The surface that the antibody covered on the ATP-dependent Lon protease of Sinirhodobacter populi extended from helices near the start of the target sequence across a group of neighbouring strands and loops. It was chemically mixed, with alanine, leucine, isoleucine and proline lying among serines, threonines and charged side chains of both signs.

The target sequence was: MLPDHLRDLVAAHMPIIALAEAGPSASDLADAPQLDHWMAMREFTGRIVLFGDVTGHPLLHDTGIVTSQLFGIDAKTGWARTLSRWYRLGRQLTLDNGAFPCPRGFLPVTDPDVVAAALAAHADEIRRPAAEARDQ

The binder was an antibody Fv, whose heavy and light chains began as: VH: EVTLKESGPALVKPTQTLTLTCTFSGFSLSTDGGVVGWIRQPPGKALEWLANIWDAGGYVYNPSLKNRLTISKDTSKNQVVLTMTNMDPVDTATYYCARDDEGIYDVWGQGTMVTVSS VL: DIQMTQSPSSLSASVGDRVTITCLASEDISISLAWYQQKPGKAPKLLIYAASRLASGVPSRFSGSGSGTDYTLTISSLQPEDFATYYCQQGHSSTYTFGGGTKVEIK

Folding the sequences together gives this model.
């Protein structure tokens, strides 16, 4: 039997991992908000999130937002999936121009291979308990 | 344009199961992504989070109530359904559904009052 | 489970007063904090997200600050329409938690 916190985490995250790995349809992206000047960030827990200027959201201003946990990203085709929703991605923020004002508690992650590795590690972390749960 | 509306019984007897339906418009879980949650508020008391469900079918419950809660969705009807078993008079509250965006509830339903009494 | 301790539970103030409400999280929530305003008989309304960002249509007299575990909502000059109950909420973990609320009453 899995510990309660692992069962809850699998229930919350496994479907989003599957969705992100499948990638968005055109309709998924048609109504999605866009992030510009975006960048990945890592918080203390190791969780990856995005920072960026959002457009197309009726309640959130066009200033920088911090998203929920990132589950998938493809900067070449221009999309990301967080826990909450799909985003279209525009221009990525670069740090070569000076300080990026990360919110307190975050560190920038500029290397896409580090982002990809973190997302894959989380997927593996969830898949192992999910496989054990199915055996029950 | 985004709206949510709760529906269900106004009165439930102790031990019965409460079923609440959230019907929403202006967004679709199947195409827009997103999260719908349930929150309750006993008269004169604080807000208490109950559950979330999102487009991929993942869900999470308030740990203190998880053995009593079930959340499901019907994306073709733009509906989310919450059931809560073994109702007790202390569960008397206004029940809200709301849309979650990035960890916040940006649009709320008007709420529906559920009274649990004999 | 992340506990949110909100203080004070109530306060009395006059129009024009500066009002400060605090919310303390039991662990670091990385600015994943929202503030809501609720008037009697109404659903809550989002005021602040990401600890310090004003939601659309919210007057600039409202401001939020904080990081880590300590967060503050400030109303710089209280108006008659600001008498309400205010709630903080953490969205850091998948299991959300609200504070106990602060009722702001007319003096």
């Amino acid at each position: 039997m899995l510990p309660d916190h692992l069962r809850d985490l699998v229930a919350a995250h496994m479907p989003i991992i599957a969705l992100a790995e499948a990638g968005p349809s055109a309709s998924d992206l048609a109504d999605a908000p866009q992030l510009d000047h975006w960048m990945a960030m890592r918080e203390f827990t190791g969780r990856i999130v995005l920072f960026g200027d959002v457009t197309g959201h009726p309640l959130l201003h066009d200033t920088g937002i911090v998203t929920s946990q990132l589950f998938g990203i493809d900067a070449k085709t221009g999309w990301a999936r967080t826990l909450s929703r799909w985003y279209r991605l525009g221009r990525q923020l670069t740090l070569d121009n000076g300080a990026f004002p990360c919110p307190r508690g975050f560190l920038p992650v500029t290397d896409p291979d580090v982002v990809a590795a973190a997302l894959a590690a989380h997927a593996d972390e969830i898949r192992r308990p999910a496989a054990e749960a199915r055996d029950q | 344009e985004v709206t949510l509306k709760e529906s269900g019984p106004a009165l439930v007897k102790p031990t019965q199961t409460l079923t609440l339906t959230c019907t929403f418009s202006g967004f679709s879980l199947s195409t827009d992504g997103g999260v719908v949650g349930w929150i309750r508020q006993p008269p004169g008391k604080a807000l208490e989070w109950l559950a979330n469900i999102w487009d991929a079918g993942g869900y999470v419950y308030n740990p203190s109530l998880k053995n009593r809660l079930t959340i499901s969705k019907d994306t073709s009807k733009n509906q989310v359904v919450l059931t809560m078993t073994n109702m007790d008079p202390v569960d008397t509250a206004t029940y809200y559904c709301a849309r979650d965006d990035e960890g916040i509830y940006d649009v709320w339903g008007q709420g529906t009052m559920v009274t649990v009494s004999s | 489970d992340i506990q949110m301790t909100q203080s004070p539970s109530s306060l009395s103030a006059s129009v024009g007063d500066r009002v400060t409400i605090t919310c303390l999280a039991s662990e670091d929530i990385s600015i994943s904090l929202a503030w809501y305003q609720q008037k009697p008989g109404k659903a809550p309304k989002l005021l602040i997200y990401a600890a310090s960002r004003l939601a659309s249509g919210v007057p600039s007299r409202f401001s939020g600050s904080g990081s880590g575990t300590d967060y503050t909502l400030t109303i710089s000059s209280l108006q008659p329409e600001d008498f309400a109950t205010y709630y903080c909420q953490q969205g850091h973990s998948s299991t959300y938690t609200f504070g106990g609320g602060t009722k702001v009453e007319i003096k």

All structures and all effects on binding described here were predicted by computation, and none was measured. Residues were numbered sequentially along each chain, without a standard antibody numbering scheme. Each variant was made from, and compared with, the best design up to that point, called the template.

## Heavy Asp101→Lys

When it came to heavy Asp101→Lys, predicted binding to the target got worse. The mutation reversed a charge in CDR-H3, replacing a short carboxylate with a long, flexible amine. Neither the starting design nor the variant could be placed reliably on the target, so no contacts explained the decline. Aspartate was kept.

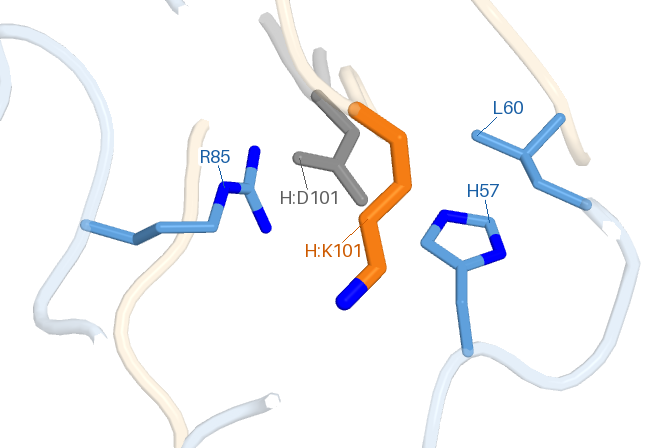
Heavy Asp101→Lys is shown with the old side chain in gray, the new one in orange, and target His57, Leu60 and Arg85 in blue. Dashes in these pictures mark polar contacts in a single prediction; some don't hold up in repeat predictions, and the text doesn't count them.

## Heavy Ala56→Gly

Heavy Ala56→Gly was a loss for predicted binding. Glycine removed a methyl group from CDR-H2 and would be expected to loosen the backbone. Either effect might have mattered, but the binding geometry was uncertain both before and after the mutation. The starting design remained the template.

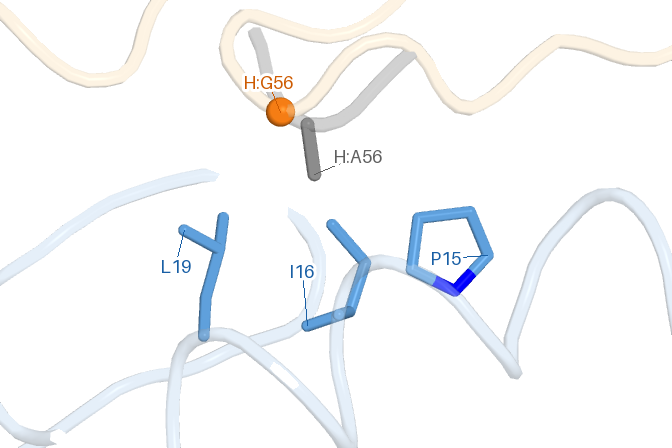
Heavy Ala56→Gly is shown with target Pro15, Ile16 and Leu19.

## Heavy Asp32→Ser

Under heavy Asp32→Ser, computed affinity for the target went up sharply. The Fv, previously without a dependable placement, now took a defined position in which the backbone of this CDR-H1 serine formed a hydrogen bond to target Asp28. An aspartate so near a target carboxylate had probably been repelled, and a small neutral residue would have relieved that conflict. This variant became the template.

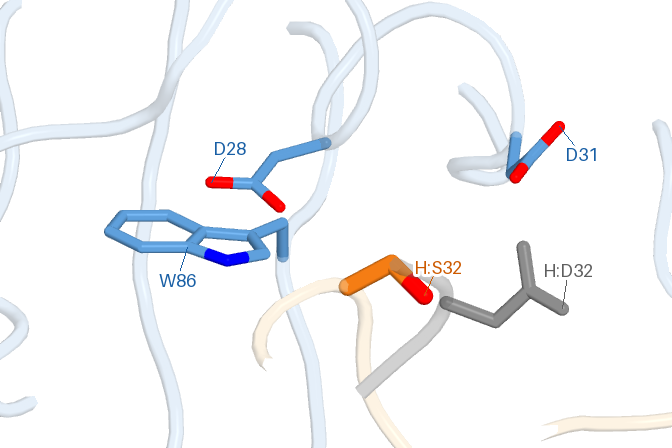
Heavy Asp32→Ser is shown with target Asp28, Asp31 and Trp86.

## Light Ser94→Ile

With light Ser94→Ile introduced, the predicted affinity of the binder rose. The serine in CDR-L3 had only grazed target Ala12, whereas isoleucine lay against Asp8, Leu9, Ala12 and His13 on a target helix. The larger, branched hydrocarbon apparently covered neighbouring helical turns that serine could not reach. The mutation was carried forward alongside heavy Ser32.

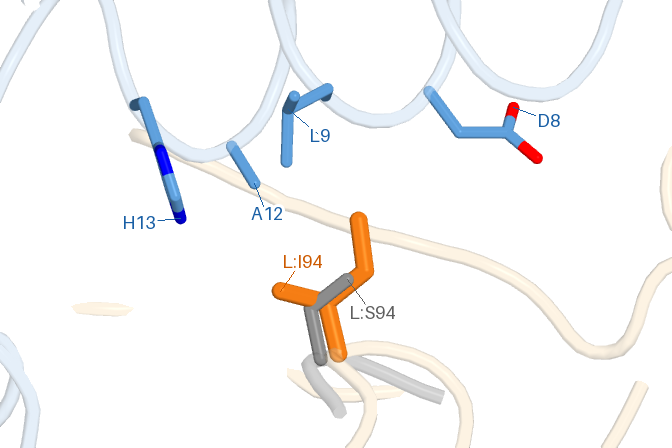
Light Ser94→Ile is shown with target Asp8, Leu9, Ala12 and His13.

## Heavy Asp55→Tyr

With heavy Asp55→Tyr in place, modelled binding fell steeply. In the template, this CDR-H2 aspartate formed a salt bridge with target Arg81, but the variant had no well-defined position on the target. Tyrosine could not supply the complementary charge, and its ring may also have been too large for the space. The template was retained.

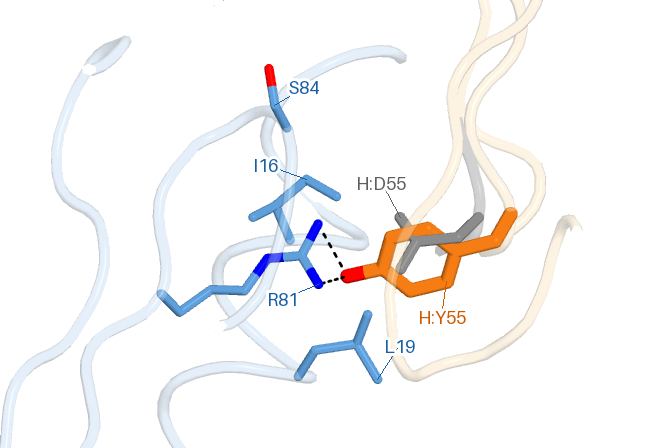
Heavy Asp55→Tyr is shown with target Ile16, Leu19, Arg81 and Ser84.

## Heavy Ala56→Asp

When it came to heavy Ala56→Asp, predicted binding got much worse. Alanine had rested against target Pro15 and Ile16, and with aspartate the arrangement of the complex became uncertain. A carboxylate on this nonpolar patch would probably have had to shed water without gaining a polar partner. Together with the earlier glycine variant, the result suggested a preference for a small hydrophobic side chain, and alanine stayed.

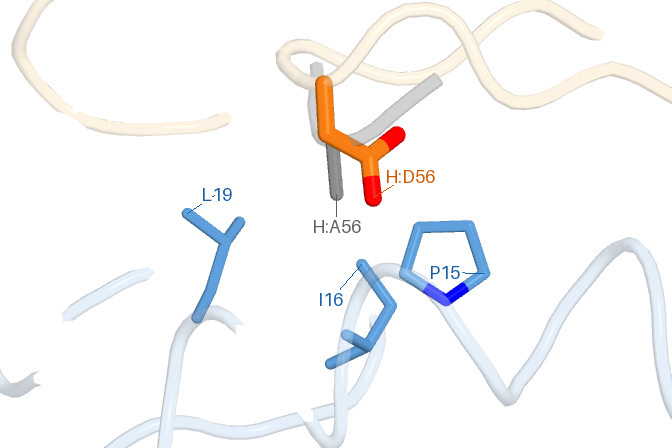
Heavy Ala56→Asp is shown with target Pro15, Ile16 and Leu19.

## Heavy Ser32→Phe

Heavy Ser32→Phe was a loss for computed binding. In the model of the current template, the serine sat against target Asp31 and shared a main-chain hydrogen bond with target Trp86. Phenylalanine kept no consistent contact with the target, and a backbone hydrogen bond between heavy Gly34 and target Ser84 also disappeared. The bulky ring seemed to prevent CDR-H1 from seating closely, and it was not adopted.

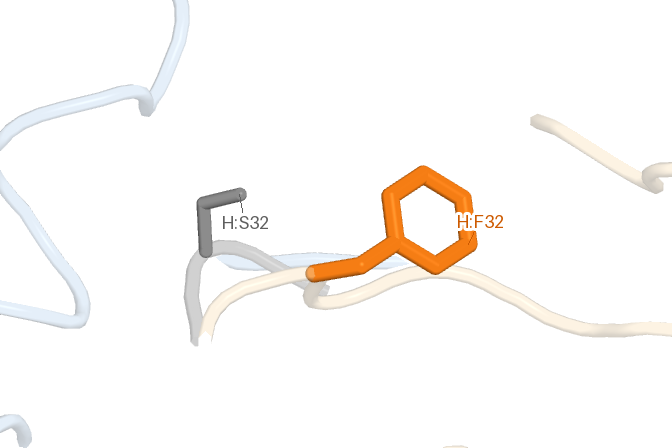
Heavy Ser32→Phe is shown with the old binder superimposed on the new pose, where no target residue is near enough to be drawn.

## Heavy Glu102→Ser

Under heavy Glu102→Ser, predicted affinity went down markedly. The CDR-H3 glutamate had nestled against target Thr67, Ser68 and Ser84. Its side chain formed hydrogen bonds to the backbone of target Ser68 and the hydroxyls of Ser68, Thr82 and Tyr87, while its own backbone bonded to target Ser84. Serine merely brushed target Ser68, Ser84 and Tyr87, and was presumably too short to sustain this network. A new contact between heavy Val35 and target Ser84 did not compensate, so glutamate was kept.

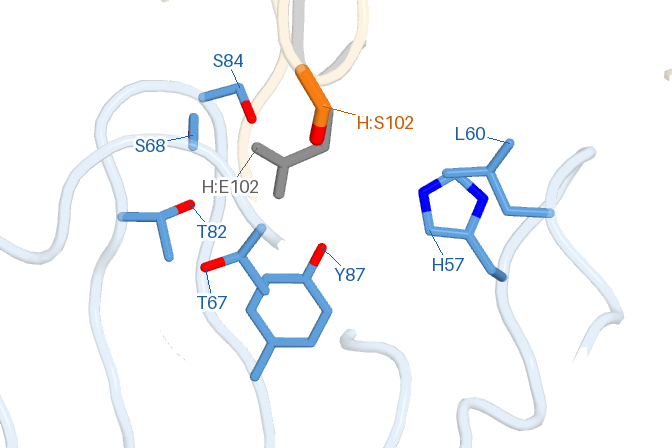
Heavy Glu102→Ser is shown among target residues including Thr67, Ser68, Thr82, Ser84 and Tyr87.

## Heavy Tyr59→Met

With heavy Tyr59→Met introduced, the modelled affinity of the binder held roughly steady. The CDR-H2 tyrosine had leaned on target Ala11, which methionine scarcely reached, while elsewhere light His92 gained a hydrogen bond to target Arg47. Either the ring contributed little or the new bond offset its loss. The template was left unchanged.

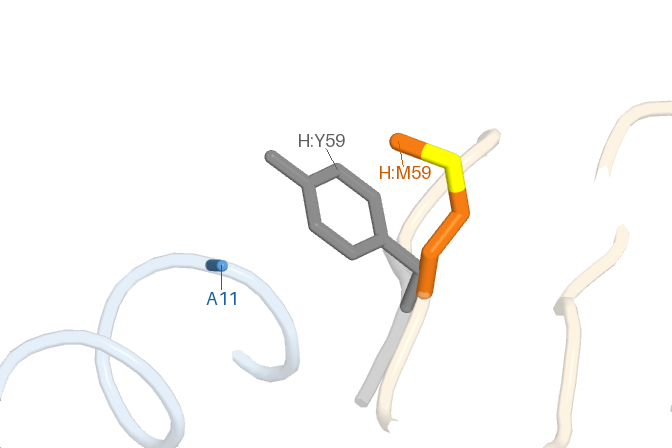
Heavy Tyr59→Met is shown with target Ala11.

## Heavy Ser32→Val

With heavy Ser32→Val in place, predicted binding stayed about level. Valine preserved the contact with target Asp31, although the main-chain hydrogen bond to target Trp86 was no longer seen. Neither that bond nor the serine hydroxyl therefore appeared essential. Considered with aspartate and phenylalanine, valine implied that the position chiefly required a compact, uncharged residue. Serine remained in the template.

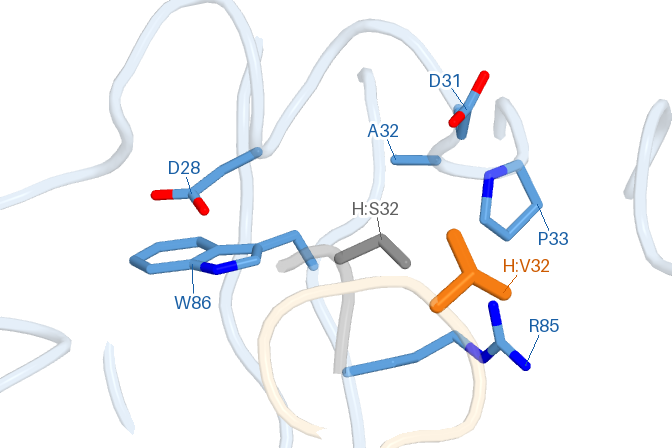
Heavy Ser32→Val is shown with target Asp28, Asp31, Ala32, Pro33, Arg85 and Trp86.

## Heavy Tyr59→Lys

When it came to heavy Tyr59→Lys, computed binding stayed approximately where it was. Lysine gave up the contact with target Ala11 and found no lasting replacement, and light Arg53 lost its hydrogen bond to the backbone of target Thr63. Tolerance of both methionine and lysine suggested that the side chain at heavy position 59 bore little of the interaction. The mutation was not carried forward.

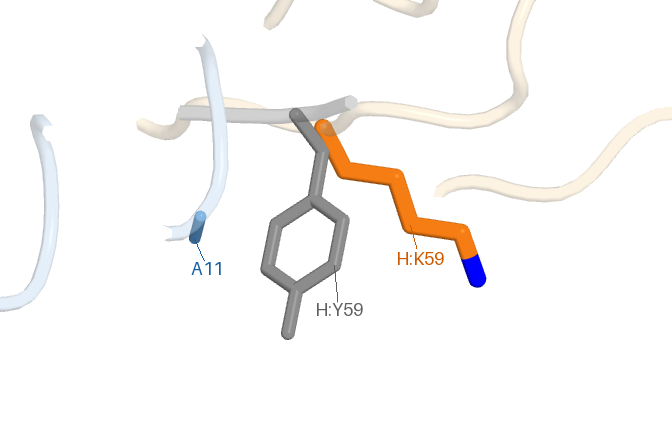
Heavy Tyr59→Lys is shown with target Ala11.

## Heavy Glu102→Met

Heavy Glu102→Met was a large loss for predicted binding. Whereas glutamate had engaged target Ser68, Thr82 and Tyr87 through hydrogen bonds, the methionine variant could not be positioned with confidence. Methionine offered comparable reach, but its thioether was a poor substitute for a carboxylate as an acceptor. Read alongside the serine variant, this suggested that the site needed both length and strong hydrogen-bond acceptors. Glutamate was again retained.

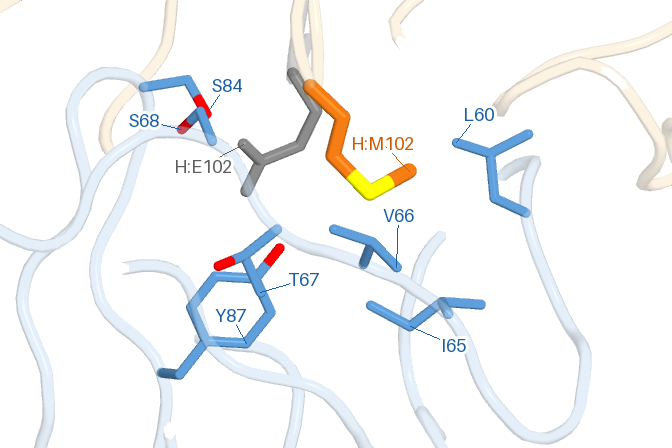
Heavy Glu102→Met is shown with target Leu60, Ile65, Val66, Thr67, Ser68, Ser84 and Tyr87.

## Heavy Asp106→Tyr

Under heavy Asp106→Tyr, modelled affinity for the target went up. The CDR-H3 aspartate had lain against target Leu59, and tyrosine kept that contact while extending it to target Pro58. An aromatic ring probably suited this nonpolar stretch of loop better than a carboxylate, offering more surface at a lower cost of desolvation. This variant became the template.

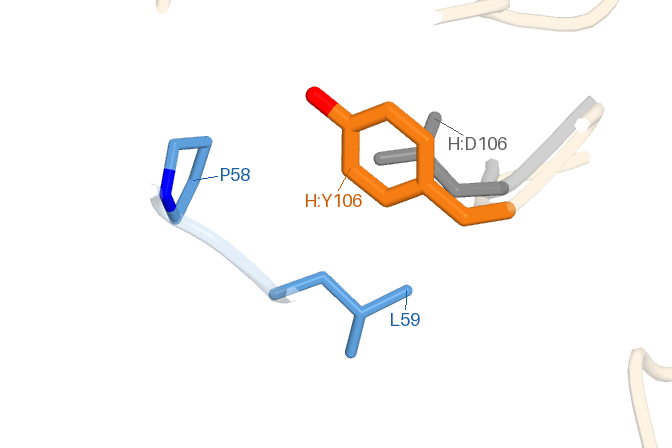
Heavy Asp106→Tyr is shown with target Pro58 and Leu59.

## Heavy Trp54→Val

With heavy Trp54→Val introduced, predicted affinity held more or less steady. The CDR-H2 tryptophan had covered target Ala12, Ile16 and Leu83 and formed a hydrogen bond to the Leu83 backbone, whereas valine reached just Ile16. Meanwhile, heavy Val35 came against target Ser84, and heavy Lys66 no longer lay close to the similarly charged target Arg7. These adjustments may have balanced the loss, although the contacts did not fully explain the tolerance. Tryptophan was kept.

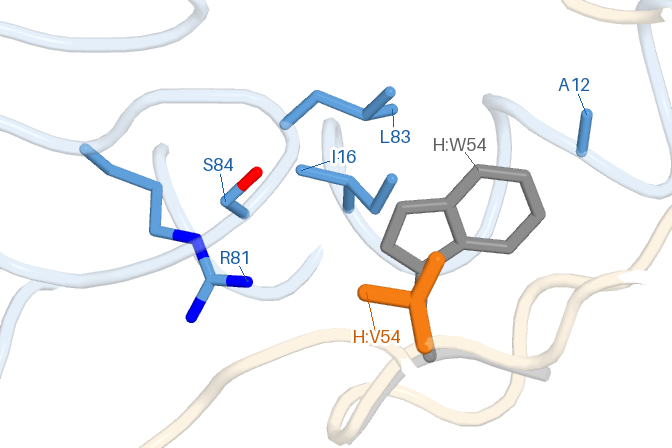
Heavy Trp54→Val is shown with target Ala12, Ile16, Arg81, Leu83 and Ser84.

## The resulting design and the preferences of the site

The best design combined heavy Asp32→Ser, light Ser94→Ile and heavy Asp106→Tyr. It was predicted to bind far better than the starting Fv, and its interface was modelled with confidence.

Its sequence was: VH: EVTLKESGPALVKPTQTLTLTCTFSGFSLSTSGGVVGWIRQPPGKALEWLANIWDAGGYVYNPSLKNRLTISKDTSKNQVVLTMTNMDPVDTATYYCARDDEGIYYVWGQGTMVTVSS VL: DIQMTQSPSSLSASVGDRVTITCLASEDISISLAWYQQKPGKAPKLLIYAASRLASGVPSRFSGSGSGTDYTLTISSLQPEDFATYYCQQGHSITYTFGGGTKVEIK

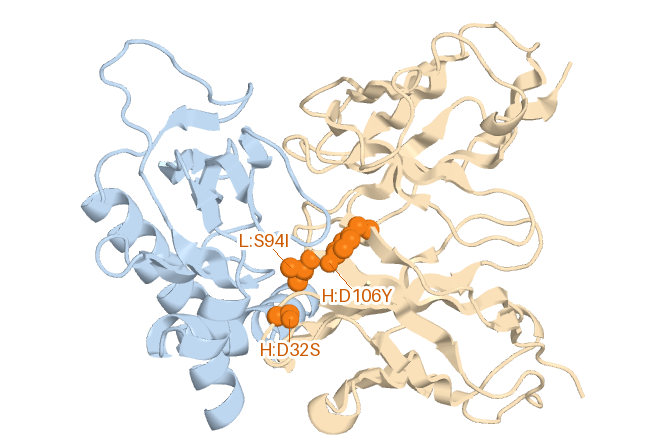
The whole final complex is shown with the target in pale blue, the binder in pale orange and the side chains that differ from the start as orange spheres.

The predictions favored acidic residues where the target offered specific partners. Heavy Glu102 among the hydroxyls of target Ser68, Thr82 and Tyr87, and heavy Asp55 opposite target Arg81, appeared to anchor the interface. Heavy Asp101 formed a salt bridge with target Arg85 and a hydrogen bond to target His57 in the final model, which plausibly accounted for the poorer result with lysine.

Around these polar anchors, the models preferred hydrophobic side chains: alanine at heavy position 56 against target Pro15, Ile16 and Leu19, isoleucine at light position 94 along the target helix from Asp8 to His13, and tyrosine at heavy position 106 over target Pro58 and Leu59. Heavy position 32, near target Asp28 and Asp31, was best served by a compact neutral residue such as serine or valine. Heavy positions 54 and 59 tolerated the replacements tried, despite touching the target. The predictions argued against a negative charge at heavy positions 32, 56 and 106, a bulky ring at heavy position 32, glycine at heavy position 56, and giving up the carboxylates at heavy positions 55, 101 and 102.